The target is VapC, an archaeal ribonuclease. Its binding site is a mostly helical surface with hydrophobic side chains, an acidic rim and a loop that exposes its backbone.

Target sequence: MTETIVFDTEPLIAYLDDEPGSDTVEAWIDRVASGEVEGYVSPVTKTEVLYVGSRVGFRPGAVRASLERLEELGVTVSDPRACWDSAAALKEAYTMALGDAYALATADAVGGTLLVGADDDFDEVDADIVRFRDEPA

Starting minibinder, 82 residues: SEALKRAAKIEERFKKFLSSIRPLLTDDQAKDLRDEFEAKLGGVQNLETLEKGKKEMKKVLVKLLKEVDGFSIFAGIQMLRN

Predicted structure:
């Protein structure tokens, strides 16, 4: 069986911004690039990375180029049509942002694990997650 | 020594990296990037200062995400491996 990972917004920002835990995110990306792991990202996560990156001062074209390279390395952009209704159910069941709900619904739809940060919004979620760090930046 | 071998490899990769992103840079940006590389990783002779220099150079690469449209950080991170 091939391991499957879904990248959430916080890990991708940490990778781009060289935050604590960025080496762990890099290791997951390397495993996707080698074919050891299947990697996915929701289009909603890509949208969040773009505007969160803009807020911290990254140029949008640089974030776009970095996301394009991630996809060229083998990360698949998921189809939100497969999980829009389950994302709604998760948003209703838990206190979380809509982007987190789509990321979690994506992980469920592909049978994978969601790579998240230290955000306590995931503490009570009964889902398959792995954290790239124990404390927020 | 091992640190000298790794530093030489990183310098060779830096030259290729700079060449690959050169069309995205102004003359001043290219000069600054070369100066930063020399300041952080030039003349490194032991593994401790090599790792410190690599960490400092990652900060320079993150700064390029704020300054250079079209820059992808992946090539820069790959240049610093090992």
């Amino acid at each position: 069986m091939t391991e499957t990972i879904v990248f959430d917004t916080e890990p991708l920002i940490a990778y781009l911004d060289d935050e604590p835990g960025s080496d762990t995110v890099e290791a997951w990306i390397d495993r996707v690039a080698s074919g050891e792991v299947e990697g996915y990202v929701s289009p909603v996560t890509k949208t969040e990375v773009l505007y969160v990156g803009s807020r911290v001062g990254f140029r949008p074209g640089a974030v776009r180029a970095s996301l394009e390279r991630l996809e060229e390395l083998g990360v698949t952009v998921s189809d939100p049509r497969a999980c829009w209704d389950s994302a709604a159910a998760l948003k209703e069941a838990y206190t979380m942002a809509l982007g987190d709900a789509y990321a979690l619904a994506t992980a469920d739809a592909v049978g994978g694990t969601l790579l998240v940060g230290a955000d306590d919004d995931f503490d009570e979620v009964d889902a398959d997650i792995v954290r790239f760090r124990d404390e927020p930046a | 020594s091992e640190a000298l071998k790794r530093a030489a490899k990183i310098e060779e990769r830096f030259k290729k990296f700079l060449s690959s992103i050169r069309p995205l840079l102004t003359d001043d940006q290219a000069k600054d990037l070369r100066d930063e590389f020399e300041a952080k990783l030039g003349g490194v002779q032991n593994l401790e200062t090599l790792e410190k220099g690599k960490k400092e150079m990652k900060k320079v690469l993150v700064k390029l995400l704020k300054e250079v449209d079209g820059f992808s950080i992946f090539a820069g991170i790959q240049m610093l491996r090992n």

At the outset, the binder's third helix lies against target L16, D17, D18 and the G57–R59 loop. A connecting loop passes target G61, A62 and A65, and the fourth helix sets F74 among target Y15, I29, L70 and L73. All structures and outcomes here are computed, and nothing has been measured.

Estimate whether S72T improves, impairs or maintains binding. It is predicted to impair it greatly. S72, in the binder's connecting loop, rests against target A65, whereas the threonine variant cannot be placed reliably. The extra methyl group may crowd this close approach, and serine stays.

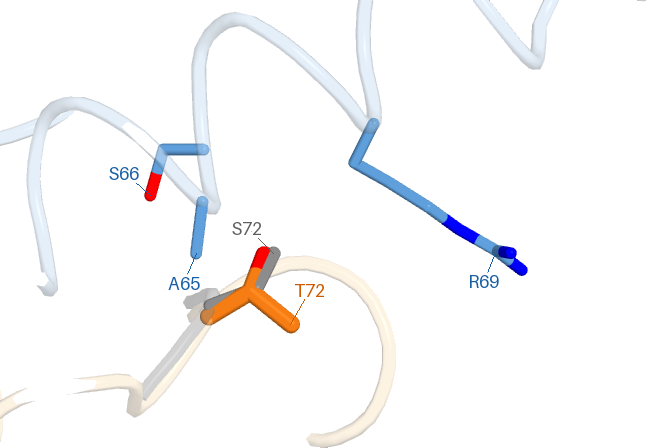
S72T near target A65, S66 and R69, with the old side chain gray, the new one orange and target residues blue. Throughout, dashed lines are the polar contacts of just the one model drawn; only those that persist from model to model count as bonds in the text.

Is I77H likely to strengthen binding? Yes, by a large predicted margin, and it becomes the current lead. On the fourth helix, isoleucine only lies against target Y15. Histidine keeps that contact and adds a hydrogen bond, which may contribute to the gain. Binder I73 also reaches Y15, while binder D69 loses its bond to the target A62 backbone.

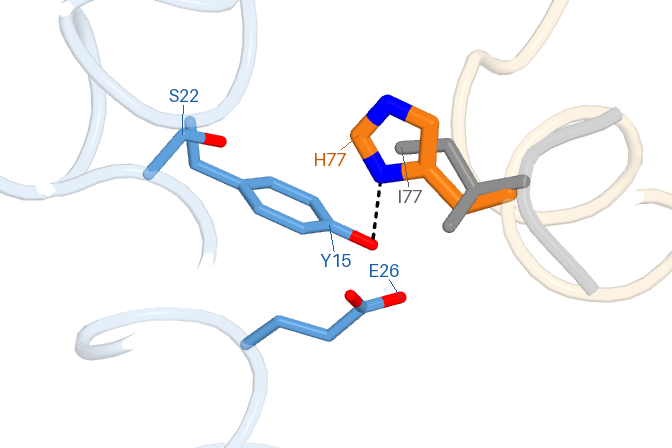
I77H with target Y15, S22 and E26.

Will the target be bound less tightly after R81H? Yes, less tightly in the prediction, so arginine is kept. Near the binder's end, R81 forms salt bridges with target E26 and D30. Histidine hardly reaches either, plausibly because it is shorter and mostly uncharged.

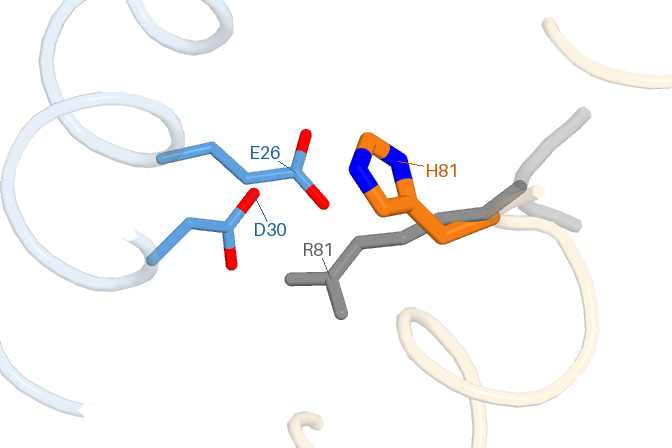
R81H with target E26 and D30.

What is the net effect on binding when the current lead takes D69Y? A large computed loss. In the connecting loop, D69 pairs with target R59 and accepts a hydrogen bond from the target G61 backbone. The tyrosine variant has no dependable placement, suggesting that a bulky neutral ring cannot stand in for the small carboxylate.

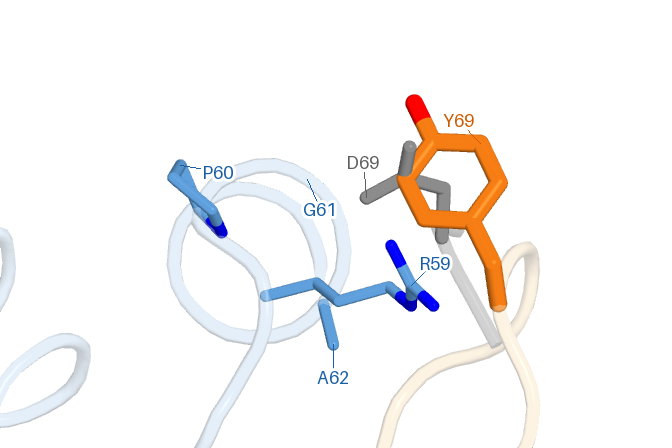
D69Y with target R59, P60, G61 and A62.

Could you say whether the binder attaches better after E67K? No, it is expected to attach less well. Either side chain at this third-helix position only grazes target R59, so direct contacts do not explain the result. Longer-range repulsion between lysine and arginine is one possibility.

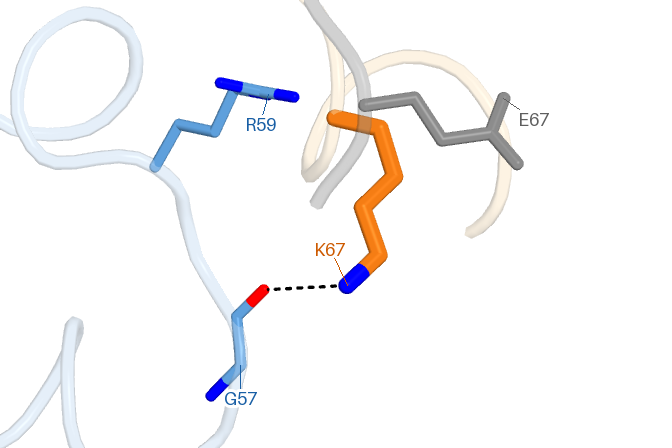
E67K with target G57 and R59.

Does L65Y make the binder bind better? No, modelled binding is worse. L65, on the third helix, touches target L16, F58 and A62, and its backbone bonds to that of target R59. Tyrosine retains only F58, perhaps because its ring fits poorly. Binder K66 gains links to target D17 and V56, but binder D69 loses its salt bridge and H77 its hydrogen bond.

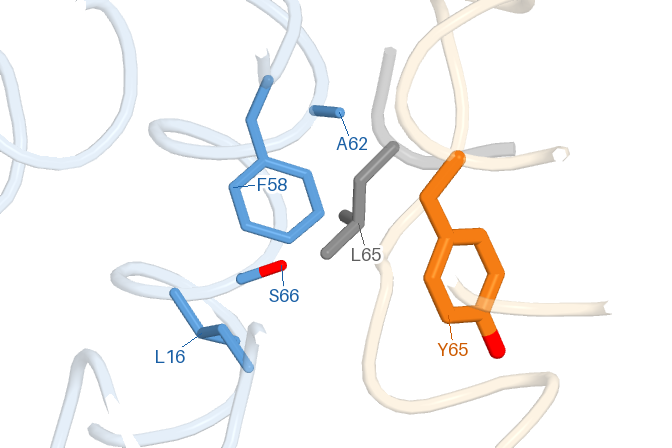
L65Y with target L16, F58, A62 and S66.

Estimate whether K66Q improves, impairs or maintains binding. The prediction is a severe impairment. Glutamine lies against target G57 and F58 as lysine does, but its third-helix neighbors slip: V62 leaves target D17, and L65 leaves target L16 and F58. Although binder I73 and F74 gain contacts, losing a positive charge near the acidic rim may unsettle the third helix.

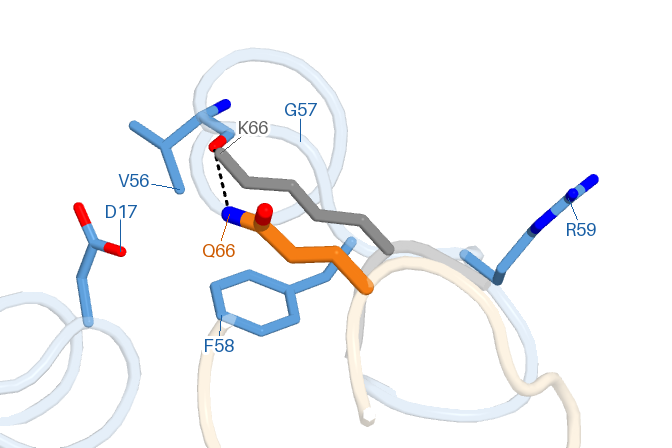
K66Q with target D17 and V56 through R59.

Is F71I likely to strengthen binding? No, it is predicted to weaken it sharply. Both residues at this binder loop position merely brush target A62, A65 and S66. Elsewhere, binder L65 leaves target L16 and binder D69 loses its salt bridge, while binder K66 gains one with target D17. These mixed shifts offer no clear explanation.

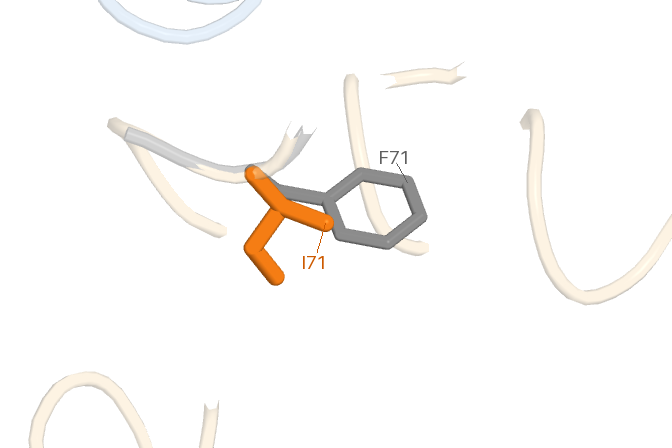
F71I, with no target residue close enough to be drawn.

Will the target be bound less tightly after L65I? Yes, much less tightly, as modelled. Isoleucine keeps target F58 and A62 but gives up L16 and the backbone bond to R59, and binder I73 leaves target Y15. Branching next to the backbone may hinder the helix's approach to the target loop.

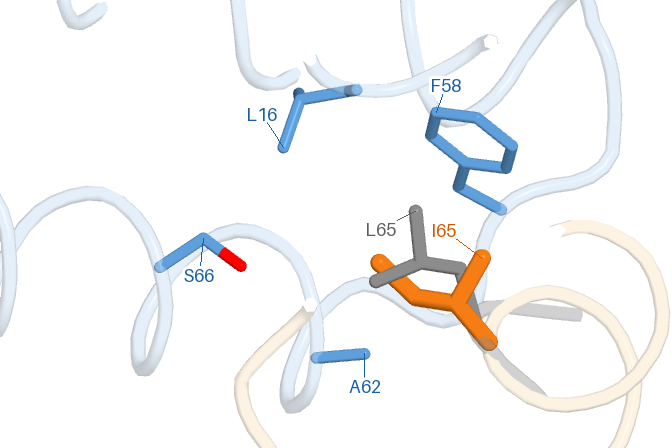
L65I with target L16, F58, A62 and S66.

What is the net effect of L65W on binding? A large predicted loss, leaving the lead unchanged. Of leucine's target partners, tryptophan keeps only F58. Binder K58 and K66 gain salt bridges, but binder I73 and F74 lose target Y15 and I29, respectively. The large ring probably shifts how the binder sits.

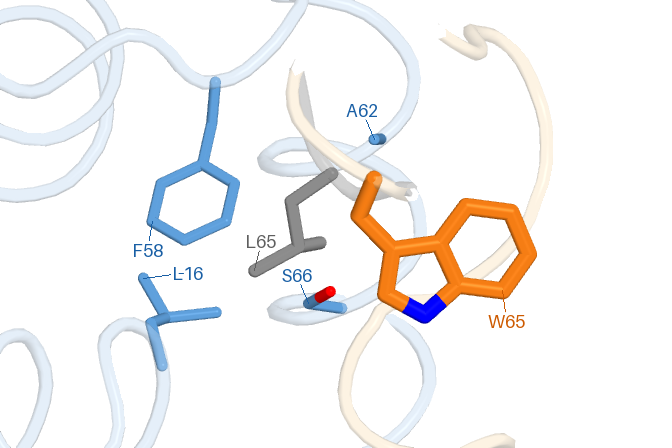
L65W with target L16, F58, A62 and S66.

Could you say whether the binder attaches better after F71V? Yes, it is expected to, and the current lead becomes I77H+F71V. Like phenylalanine, valine scarcely meets the target. Binder K58 now pairs with target E26, and binder K66 engages target D17 and the V56 backbone, while L65 loses steady contact with the target. The benefit seems indirect, and the contacts do not explain why valine and isoleucine fare so differently.

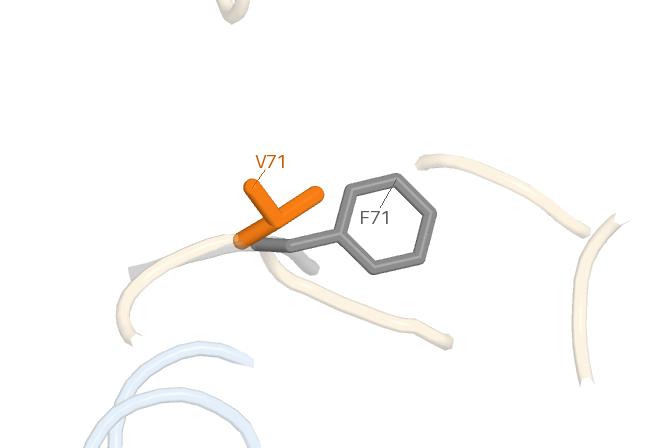
F71V, with no target residue near enough to be shown.

Does H77M make the binder bind better? No, computed binding stays about the same, and histidine remains. In this lead, H77 rests on target Y15 and bonds to the backbone of Y15 and L16. Methionine keeps only the packing, while binder I73 gains target A62. A flexible side chain fitting against the ring can apparently make up for the hydrogen bonds.

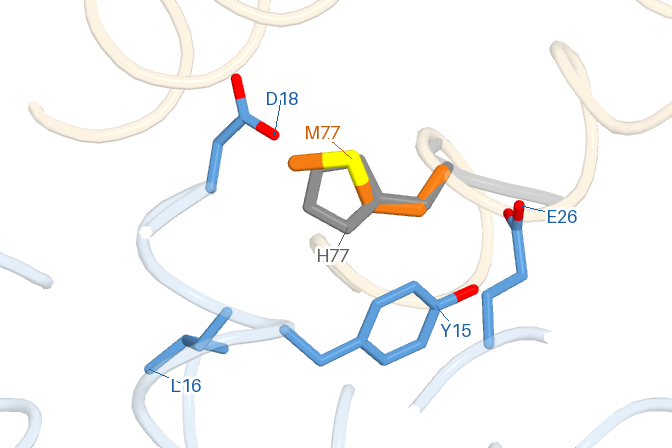
H77M with target Y15, L16, D18 and E26.

Estimate whether H77I improves, impairs or maintains binding. This step is predicted to impair it. The starting isoleucine still touches target Y15 but cannot make histidine's bonds to the backbone. Since methionine also lacks them at no apparent cost, isoleucine's short, branched shape probably matters too.

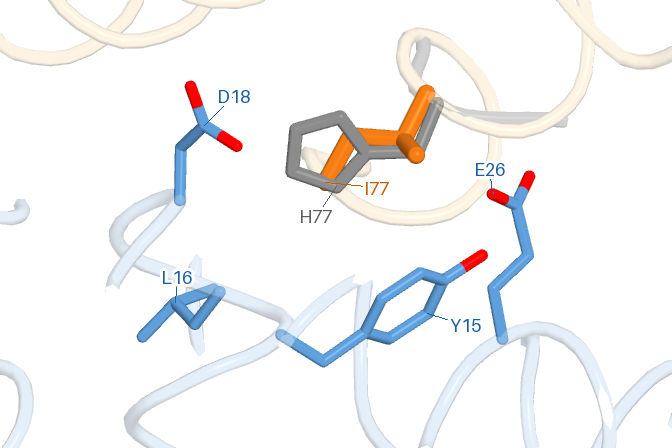
H77I with target Y15, L16, D18 and E26.

Is V62Y likely to strengthen binding? No, the modelled binding is far weaker. On the third helix, both residues contact target D17 and F58. However, binder K58 loses its salt bridge to target E26, and binder H77 its bond to target L16, suggesting that the larger ring nudges the binder out of position.

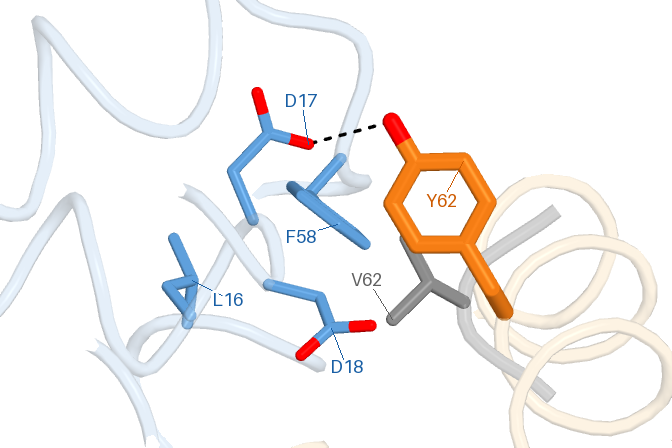
V62Y with target L16, D17, D18 and F58.

Will the target be bound less tightly after K66V? Yes, a steep drop is predicted. In the current lead, K66 pairs with target D17, bonds to V56 and R59, and lies along G57 and F58. No trustworthy bound arrangement emerges with valine, presumably because it lacks both the reach and the charge.

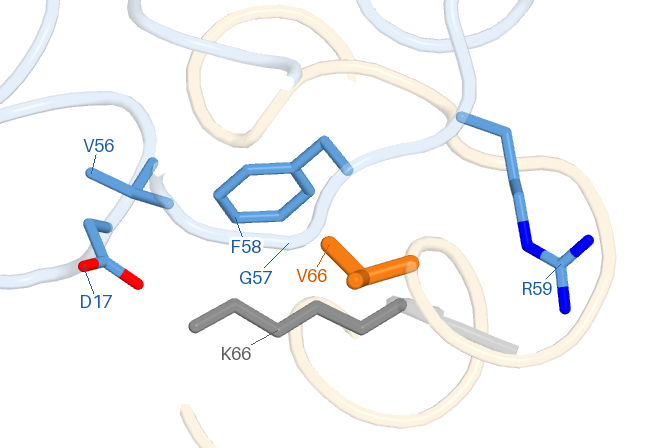
K66V laid onto the earlier design's pose, with target D17 and V56 through R59.

What is the net effect on binding when the current lead takes L65G? A computed gain, and the replacement is carried forward. Leucine has no steady contact in this lead, whereas glycine restores the backbone bond to target R59. Binder S72 and F74 gain hydrogen bonds to target A65 and S66, respectively, though H77 loses its bond to target L16. Removing an idle side chain may allow a closer approach.

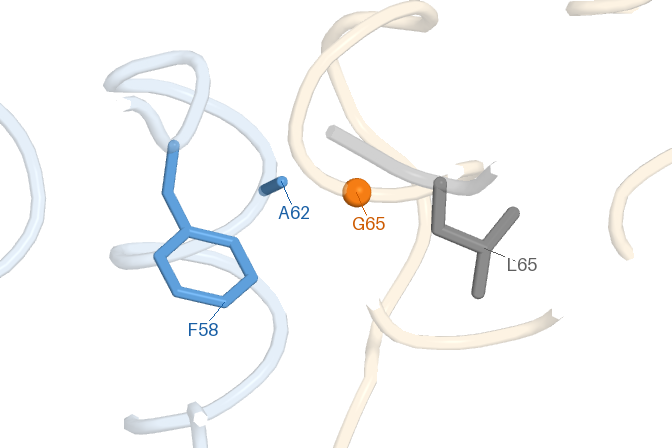
L65G with target F58 and A62.

Could you say whether the binder attaches better after K66L? No, it is expected to attach far less well. Lysine links to target D17 and the V56 backbone while resting on G57 and F58, but the leucine variant cannot be positioned with confidence. Hydrophobic bulk alone seems insufficient here.

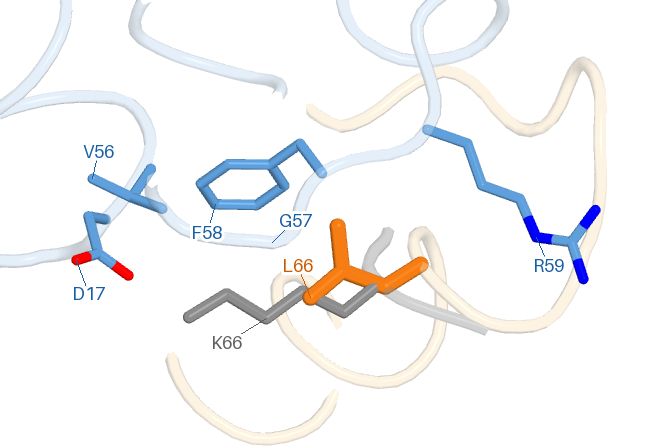
K66L with target D17 and V56 through R59.

The best design overall is L65G+F71V+I77H, which has a confidently modelled interface and is predicted to bind far better than the start.

Its sequence: SEALKRAAKIEERFKKFLSSIRPLLTDDQAKDLRDEFEAKLGGVQNLETLEKGKKEMKKVLVKLGKEVDGVSIFAGHQMLRN

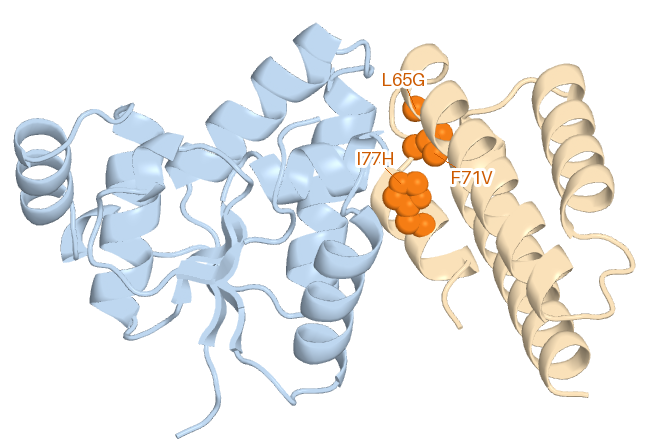
The whole final complex, with the target pale blue, the binder pale orange and the side chains that differ from the start as orange spheres.

Against this target, the predictions favor a hydrophobic center surrounded by charge pairs and backbone hydrogen bonds. Binder I73 and F74 supply that center, covering target L12, Y15, L16, F58 and L70, although no step tests them. Also untested are binder K58, paired with target D23, and binder Q78, bonded to target Y15 and D30.

Along the target's loop and the helix that follows, the predictions favor a binder with a compact valine at 62, a long, positive lysine at 66, a small, acidic aspartate at 69 and serine at 72. Valine is preferred at 71, and with it in place, glycine at 65. Binder position 77 suits histidine or methionine against target Y15. Glutamate at 67 and arginine at 81 fare better than their replacements, though neither is a steady contact in the final complex. What to avoid in the binder is aromatic bulk at 62, 65 or 69, isoleucine at 65, 71 or 77, threonine at 72, and an uncharged residue at 66.